The target was an SMP-30/Gluconolactonase/LRE-like region domain-containing protein from Halomonas, possibly a single domain of it: MKRLADIGISNGLAFSPDRRWLYHTDSLSRQILRYAFDVGSGTLGKGESWVDLERLGLPGVPDGAAVDSEGCYWSALYGGGRIVRFSSGGELLAEHPVPCPHPTMVAFGGPDLRTLFITTATQHLDAAGKARWPMAGSLLEMKVGVAGLAEPAFGRV

The starting binder was a nanobody (VHH): QVQLQESGGGLVQAGGSLRLSCAASRSTDSIPGLNWYRQPPGMQRELVATIYNGIVFYYADSVKGRFTISRDRARNTVYLQMNSLKPEDTGVYYCNAVNISVDSPEEEDYWGQGTQVTVSS

Predicted starting complex, target first:
Amino acid sequence: MKRLADIGISNGLAFSPDRRWLYHTDSLSRQILRYAFDVGSGTLGKGESWVDLERLGLPGVPDGAAVDSEGCYWSALYGGGRIVRFSSGGELLAEHPVPCPHPTMVAFGGPDLRTLFITTATQHLDAAGKARWPMAGSLLEMKVGVAGLAEPAFGRV
Amino acid sequence: QVQLQESGGGLVQAGGSLRLSCAASRSTDSIPGLNWYRQPPGMQRELVATIYNGIVFYYADSVKGRFTISRDRARNTVYLQMNSLKPEDTGVYYCNAVNISVDSPEEEDYWGQGTQVTVSS
């Protein structure tokens, strides 16, 4: 049984809204893994490959992520120039191209939690690439039709 | 290959309005990124506005609140509504389409020929 403390620093960590699932991103394998989570003991069930970008024909590597109020997982595809949304069952629901090849993190914010903030990187862009992608390195924002999750009050997990 | 054609430029007095159109020769369903650039006299081309699949990601600070980019997918056309025009908005306006597919060699970005906007004081 894997514990939460046994997961080191990892990209794309997010809980489902009911905290029955923990998601994490393995950028090297281009997979998103899912673990059943026991809130009482803090233990993780057996990890499973939940989404495989290679099988879905999606570009880039999954990097930062966030979960919305409907339990859907939003992933920034570094090198893929897009943000993607997966259902709780792992089905691709949407692709949102962005004006930068390297989105890195996503987070919900704004007064109604319906603004998706997207960080982007300039790494691996030469002068021609920066001229082609003038918004690379910017913080982007996108209005979305679903709210993110409100930050819980500080307390025990 | 996609060809882009701008229209709607012309001479207008300061405070006036123009609506630029960028029509594509065929469907742009596979080309999510569409931009407006402008080149003022004697200056380098600069980004004015960016729309990706109906989402506006950018307006230049000098045009915020006055210009609106929009897309009509049924007509394969992107618009730039320009209100409260100033002499500083004078320049050649270019439409640009950017393919973001990483599975194909980056094809040439598509540019229109430009449309002149002249704002008199």

The site combined a proline-rich stretch of the target (Pro97, Val98, Pro99), a strand from Leu139 to Lys143, and helical Arg132 with the loop after it (Trp133, Pro134, Met135). The binder's CDR2 covered the prolines and the strand, while CDR3 reached Arg132 and Trp133. Numbering runs sequentially along each chain rather than by an antibody scheme, and all substitutions were in the binder. Every structure and binding effect was computed, not measured.

## Trial 1: position 50

The substitution p.Thr50Phe replaced a small CDR2 residue that lay against target Pro99. Predicted binding was far weaker than for the starting design, the initial reference. No reliable pose emerged, perhaps because the ring needed more room than threonine had occupied.

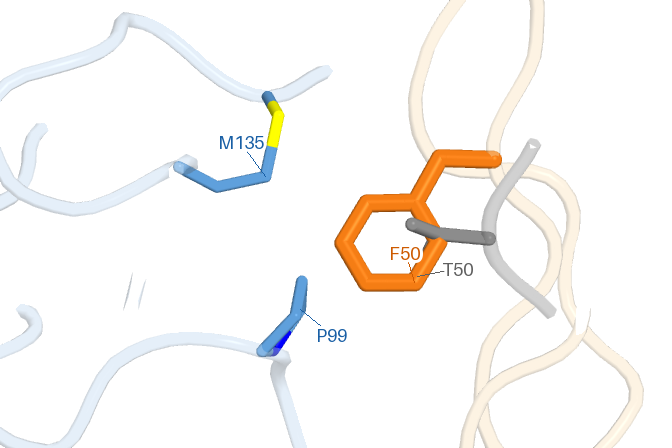
The p.Thr50Phe site with target Pro99 and Met135, showing the old side chain in gray, the new in orange and target residues in blue. In every panel, a dashed line is a polar contact in that particular model; the description keeps to bonds found in a majority of the models.

## Trial 2: positions 52 and 53

This trial paired p.Tyr52Trp with p.Asn53Tyr. The tyrosine had covered target Pro97, Val98 and Pro99, and the asparagine had touched Pro97. The variant ranked far worse and could not be placed with confidence. Two enlarged neighbors may have crowded the prolines.

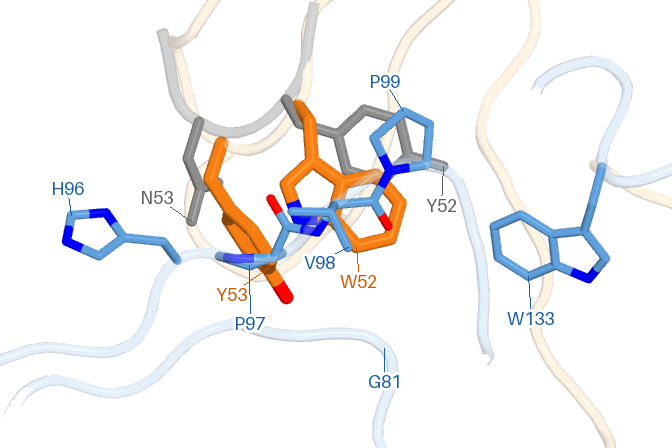
Substitutions p.Tyr52Trp and p.Asn53Tyr, overlaid on the reference pose, with target Gly81, His96 to Pro99 and Trp133.

## Trial 3: positions 57 and 102

Here p.Phe57Trp came with p.Val102Ala. The phenylalanine had sat among target Val98, Pro99, Met135, Leu140 and Met142, and the valine against target Pro59. Predicted binding weakened sharply, leaving no dependable pose. The larger indole may have fitted that hydrophobic patch poorly, though trimming the valine could also have mattered.

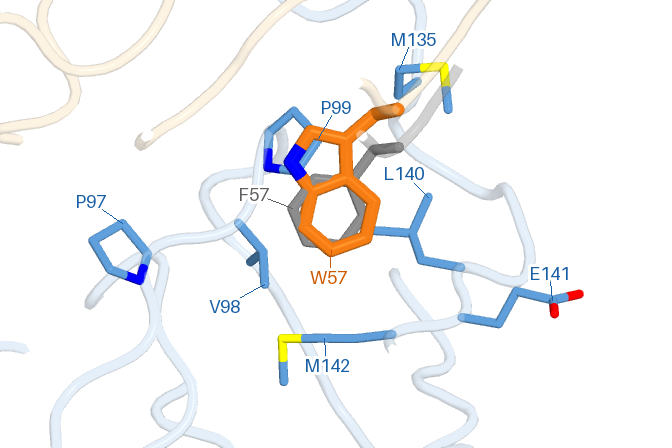
The p.Phe57Trp site with target Pro97 to Pro99, Met135 and Leu140 to Met142.

## Trial 4: positions 58 and 100

The substitutions p.Tyr58Ala and p.Ile100Glu changed residues resting on target Met135 and Trp133, respectively. The variant ranked about level with the reference, which was kept. Binder Ala58 still met target Met135, while the glutamate only grazed target Arg82. Binder Thr50 and Val102 lost their packing, but a new backbone hydrogen bond between binder Ser104 and target Arg132 may have compensated.

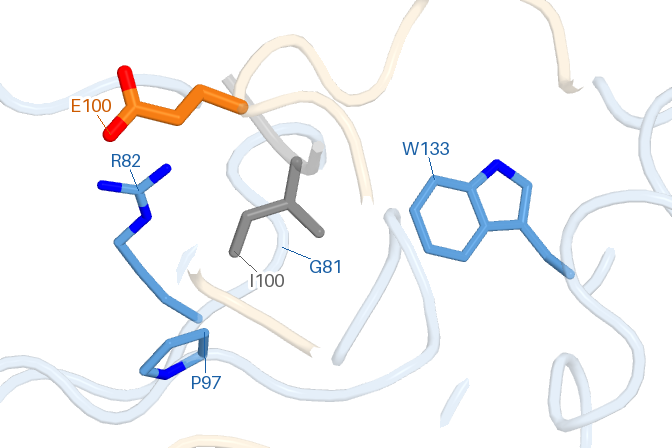
The p.Ile100Glu site with target Gly81, Arg82, Pro97 and Trp133.

## Trial 5: positions 32 and 107

In CDR1, p.Pro32Lys replaced a proline touching target Pro97; in CDR3, p.Glu107Thr replaced a glutamate with no stable contact. Predicted binding was stronger, and this variant became the reference.

The lysine found no steady partner, while the threonine hydrogen-bonded to target Arg132. The pose shifted, bringing binder Leu47 and Thr50 onto target Met135 and binder Phe57 onto target Ile118. Binder Thr50, Asn53 and Val98 left target Pro99, Pro97 and Trp133, respectively. The new bond or the repacking may have helped, but neither substitution was tested alone.

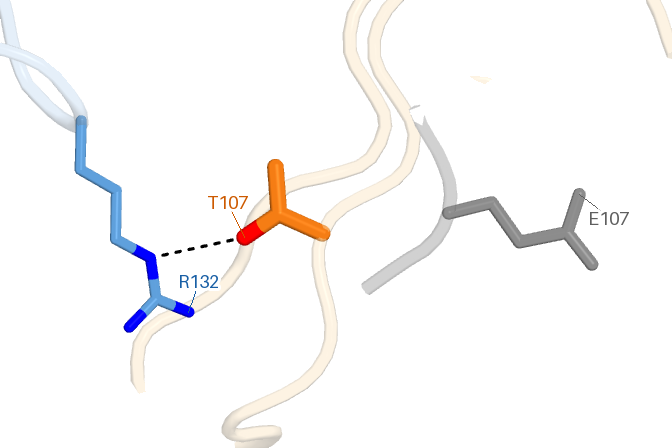
The p.Glu107Thr site with target Arg132, the old binder overlaid on the new pose.

## Trial 6: position 28

The substitution p.Thr28Ile altered a CDR1 residue that had no lasting target contact. It ranked far worse. Isoleucine made no contact either, yet binder Phe57 lost target Ile118 and binder Tyr58 lost target Leu140. An indirect effect through loop shape was possible, although the contacts offered no direct explanation.

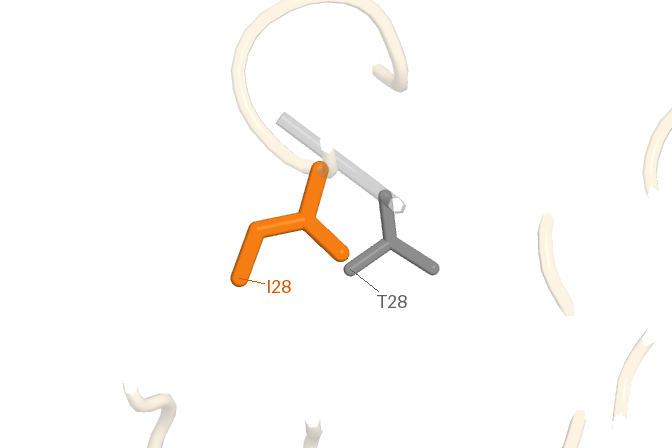
The p.Thr28Ile site, with no target residue near enough to draw.

## Trial 7: position 100

With p.Ile100Met, a flexible side chain replaced a branched one that had leaned on target Arg132 and Trp133. Weaker predicted binding followed. Methionine reached target Pro99, Trp133 and Met135 and formed a backbone hydrogen bond to Trp133. Binder Tyr37 gained target Pro134, and at target Arg132 a backbone bond from binder Asn99 appeared as the bond from binder Thr107 vanished. That loss, or the cost of ordering methionine, may have outweighed the added contacts.

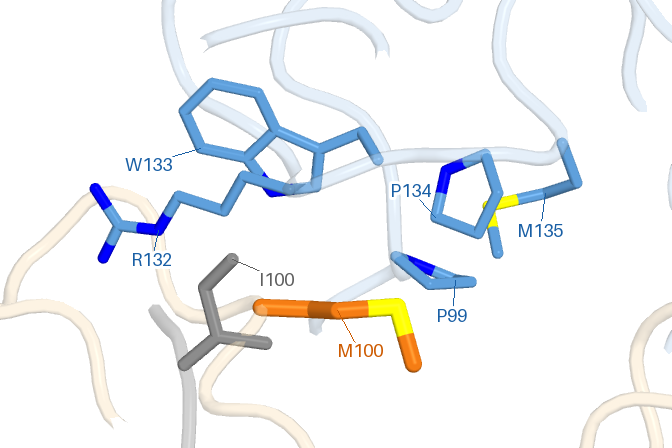
The p.Ile100Met site with target Pro99 and Arg132 to Met135.

## Trial 8: positions 28 and 58

This trial combined p.Thr28Ile with p.Tyr58Phe. The threonine had no steady partner, and the tyrosine lay against target Met135, Ser138 and Leu140. The pair ranked far worse, although phenylalanine kept those contacts. Since p.Thr28Ile had caused a large drop alone, the missing hydroxyl could not be blamed.

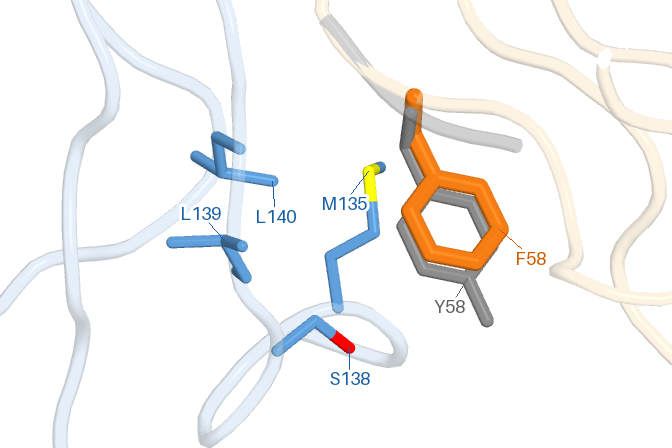
The p.Tyr58Phe site with target Met135 and Ser138 to Leu140.

## Trial 9: positions 52 and 57

Two aromatic residues became polar in p.Tyr52Gln and p.Phe57Thr. The tyrosine had covered target Pro97 to Pro99. The phenylalanine had touched target Val98, Pro99, Ile118, Leu140 and Met142, its backbone hydrogen-bonded to that of target Glu141. Predicted binding was much weaker, with no trustworthy pose. Smaller polar groups probably covered this nonpolar surface poorly.

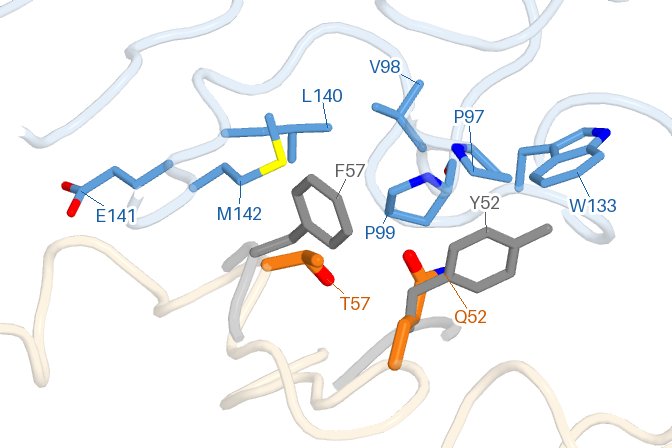
Substitutions p.Phe57Thr and p.Tyr52Gln, overlaid on the reference pose, with target Pro97 to Pro99, Trp133 and Leu140 to Met142.

## Trial 10: position 52

Made alone, p.Tyr52Asn exchanged the ring over target Pro97 to Pro99 for a short amide. The design ranked far worse, and its placement became uncertain. Aromatic rings stack well against proline, and asparagine probably could not replace that packing.

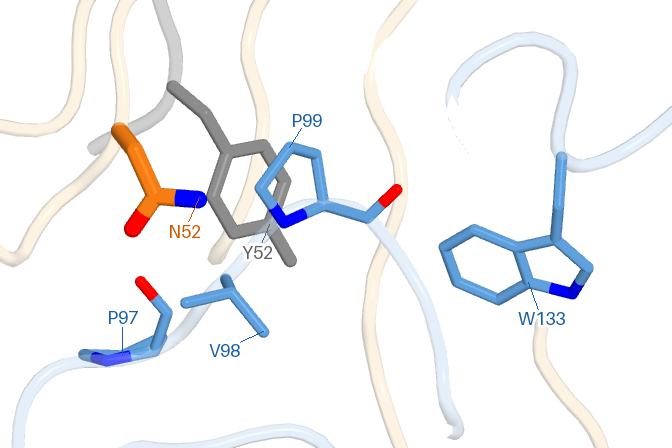
The p.Tyr52Asn site with target Pro97 to Pro99 and Trp133.

## Trial 11: position 57

The substitution p.Phe57Leu put an aliphatic side chain where the ring had met target Val98, Pro99, Ile118, Leu140 and Met142. Far weaker binding was predicted, and no convincing pose remained. Hydrophobicity alone was apparently insufficient, suggesting that the ring's size and flat shape mattered.

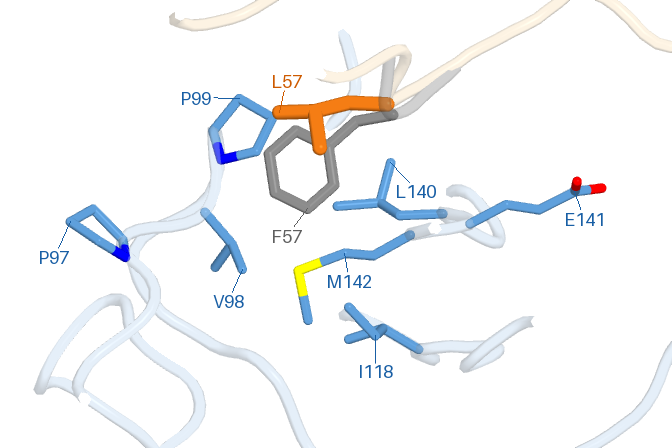
Substitution p.Phe57Leu, overlaid on the reference pose, with target Pro97 to Pro99, Ile118 and Leu140 to Met142.

## Trial 12: positions 57 and 100

Valine entered twice, through p.Phe57Val at the same hydrophobic patch and p.Ile100Val at the contact with target Arg132 and Trp133. This variant ranked far worse and lacked a reliable pose. Given the leucine result, losing the ring was the likelier cause, though the effects were not separated.

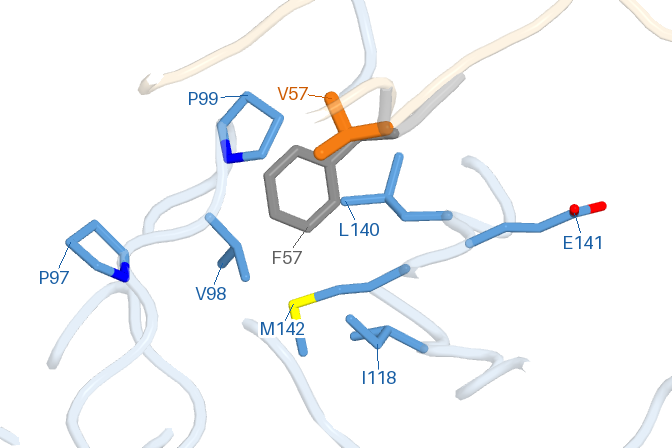
Substitution p.Phe57Val, overlaid on the reference pose, with target Pro97 to Pro99, Ile118 and Leu140 to Met142.

## Trial 13: positions 52 and 107

Here p.Tyr52Asp replaced the ring on target Pro97 to Pro99, and p.Thr107His replaced a hydrogen-bond partner of target Arg132. Predicted binding weakened greatly, and the complex could not be modelled confidently. A charge against nonpolar prolines was plausibly costly; the histidine's share remained unknown.

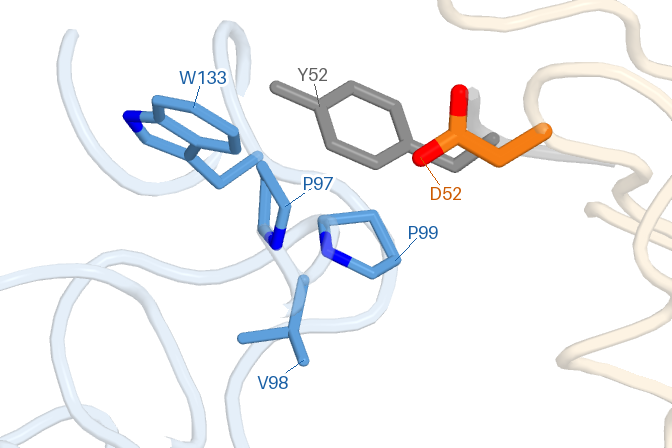
Substitution p.Tyr52Asp, overlaid on the reference pose, with target Pro97 to Pro99 and Trp133.

## Trial 14: positions 52 and 100

The substitution p.Tyr52Phe removed the hydroxyl from the ring on target Pro97 to Pro99, while p.Ile100Leu moved a branch point beside target Arg132 and Trp133. Together they ranked far worse. Both residues kept their partners, and binder Asn53 regained target Pro97, so the contacts did not explain the drop.

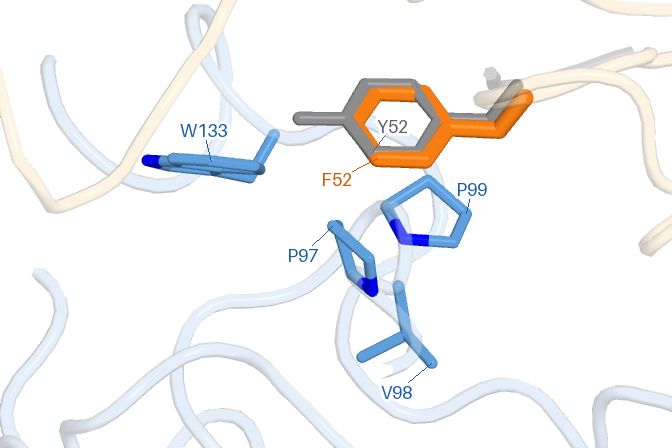
The p.Tyr52Phe site with target Pro97 to Pro99 and Trp133.

## Trial 15: positions 55 and 100

This trial joined p.Ile55Val, at a contact with target Met142, to p.Ile100Glu, at the contact with target Arg132 and Trp133. Predicted binding came out weaker. Those contacts persisted, the glutamate formed a salt bridge with Arg132, and binder Tyr52 reached Trp133. However, binder Ser101 and Ser104 lost their backbone hydrogen bonds to Arg132, and binder Val102 left Trp133. In this pose, the bridge may have come at the expense of CDR3's wider fit.

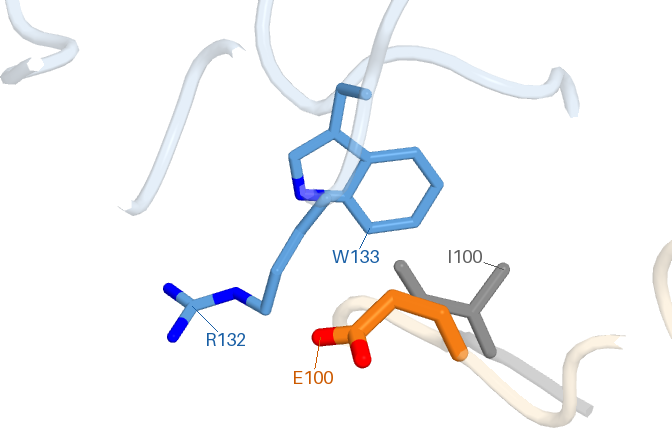
The p.Ile100Glu site with target Arg132 and Trp133.

## Trial 16: position 54

With p.Gly54Asp, a CDR2 glycine lacking any stable target contact gained an acidic side chain. The variant ranked far better and became the reference.

Aspartate made no steady contact itself, but its neighbors rearranged. Binder Ile55 formed a backbone-to-backbone hydrogen bond with target Lys143, and binder Val56 settled onto target Val98 and Leu140. Binder Phe57 left target Val98, Pro99 and Ile118. Replacing flexible glycine may have favored a loop shape that paired better with the target strand.

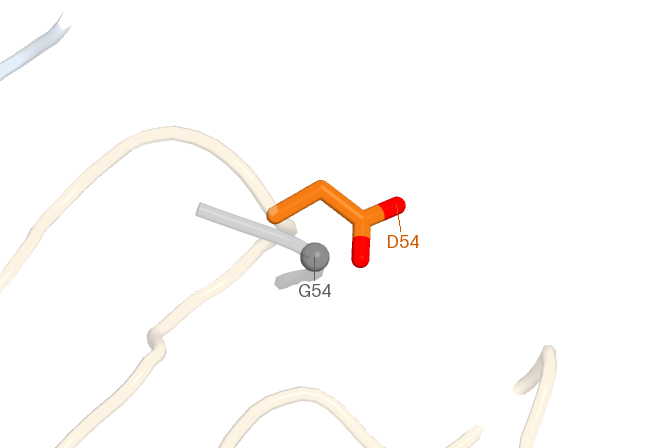
The p.Gly54Asp site, with no target residue near enough to draw.

## Trial 17: position 56

The substitution p.Val56Ala shortened a side chain resting on target Val98, Leu140 and Met142. It ranked worse. Alanine only brushed target Val98, Pro99, Glu141 and Met142, while binder Asn53 gained target Pro97. A lone methyl group probably left the hydrophobic patch underfilled.

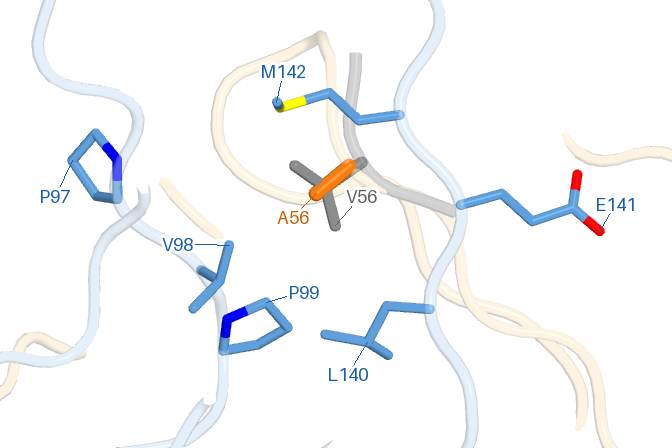
The p.Val56Ala site with target Pro97 to Pro99 and Leu140 to Met142.

## Final design

The best design came from trial 16 and carried p.Pro32Lys, p.Gly54Asp and p.Glu107Thr. It ranked far better than the start and had a confidently predicted interface.

Its sequence was: QVQLQESGGGLVQAGGSLRLSCAASRSTDSIKGLNWYRQPPGMQRELVATIYNDIVFYYADSVKGRFTISRDRARNTVYLQMNSLKPEDTGVYYCNAVNISVDSPETEDYWGQGTQVTVSS

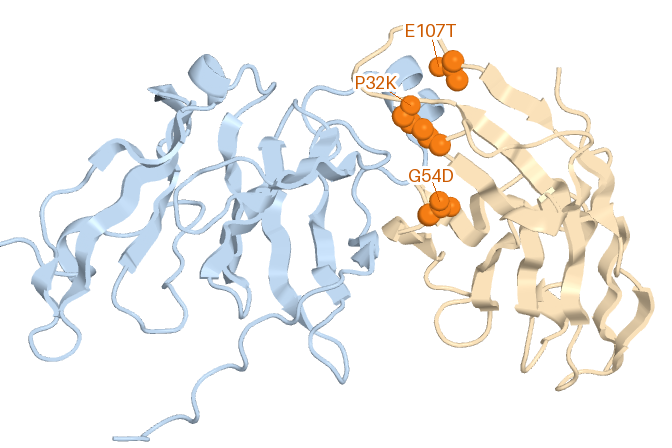
The whole final complex, with the target in pale blue, the binder in pale orange and side chains changed from the start as orange spheres.

## What the predictions favored

The predictions favored a CDR2 that covered the target's nonpolar surface and paired with its strand. Binder Tyr52 lay over target Pro97 to Pro99, and the branched hydrophobic side chains of binder Ile55 and Val56 together covered target Val98, Leu140 and Met142. The backbones of binder Ile55 and Phe57 bonded to target Lys143 and Glu141, respectively. Aspartate was preferred to glycine at binder position 54, apparently indirectly. Binder Leu47, Thr50 and Tyr58 gathered around target Met135.

In CDR3, the favored arrangement placed hydrophobic binder Ile100 and Val102 on target Trp133. Binder Ser101 and Ser104 made backbone hydrogen bonds to target Arg132, and acidic binder Asp103 formed a salt bridge with target Arg82.

The predictions argued most consistently against replacing binder Tyr52 or Phe57, since every variant that did so ranked far worse, though many carried a second substitution. They also disfavored phenylalanine at binder position 50, isoleucine at 28, alanine at 56 and methionine at 100. Extra contacts alone did not ensure stronger predicted binding, particularly when hydrogen bonds to target Arg132 were lost in exchange.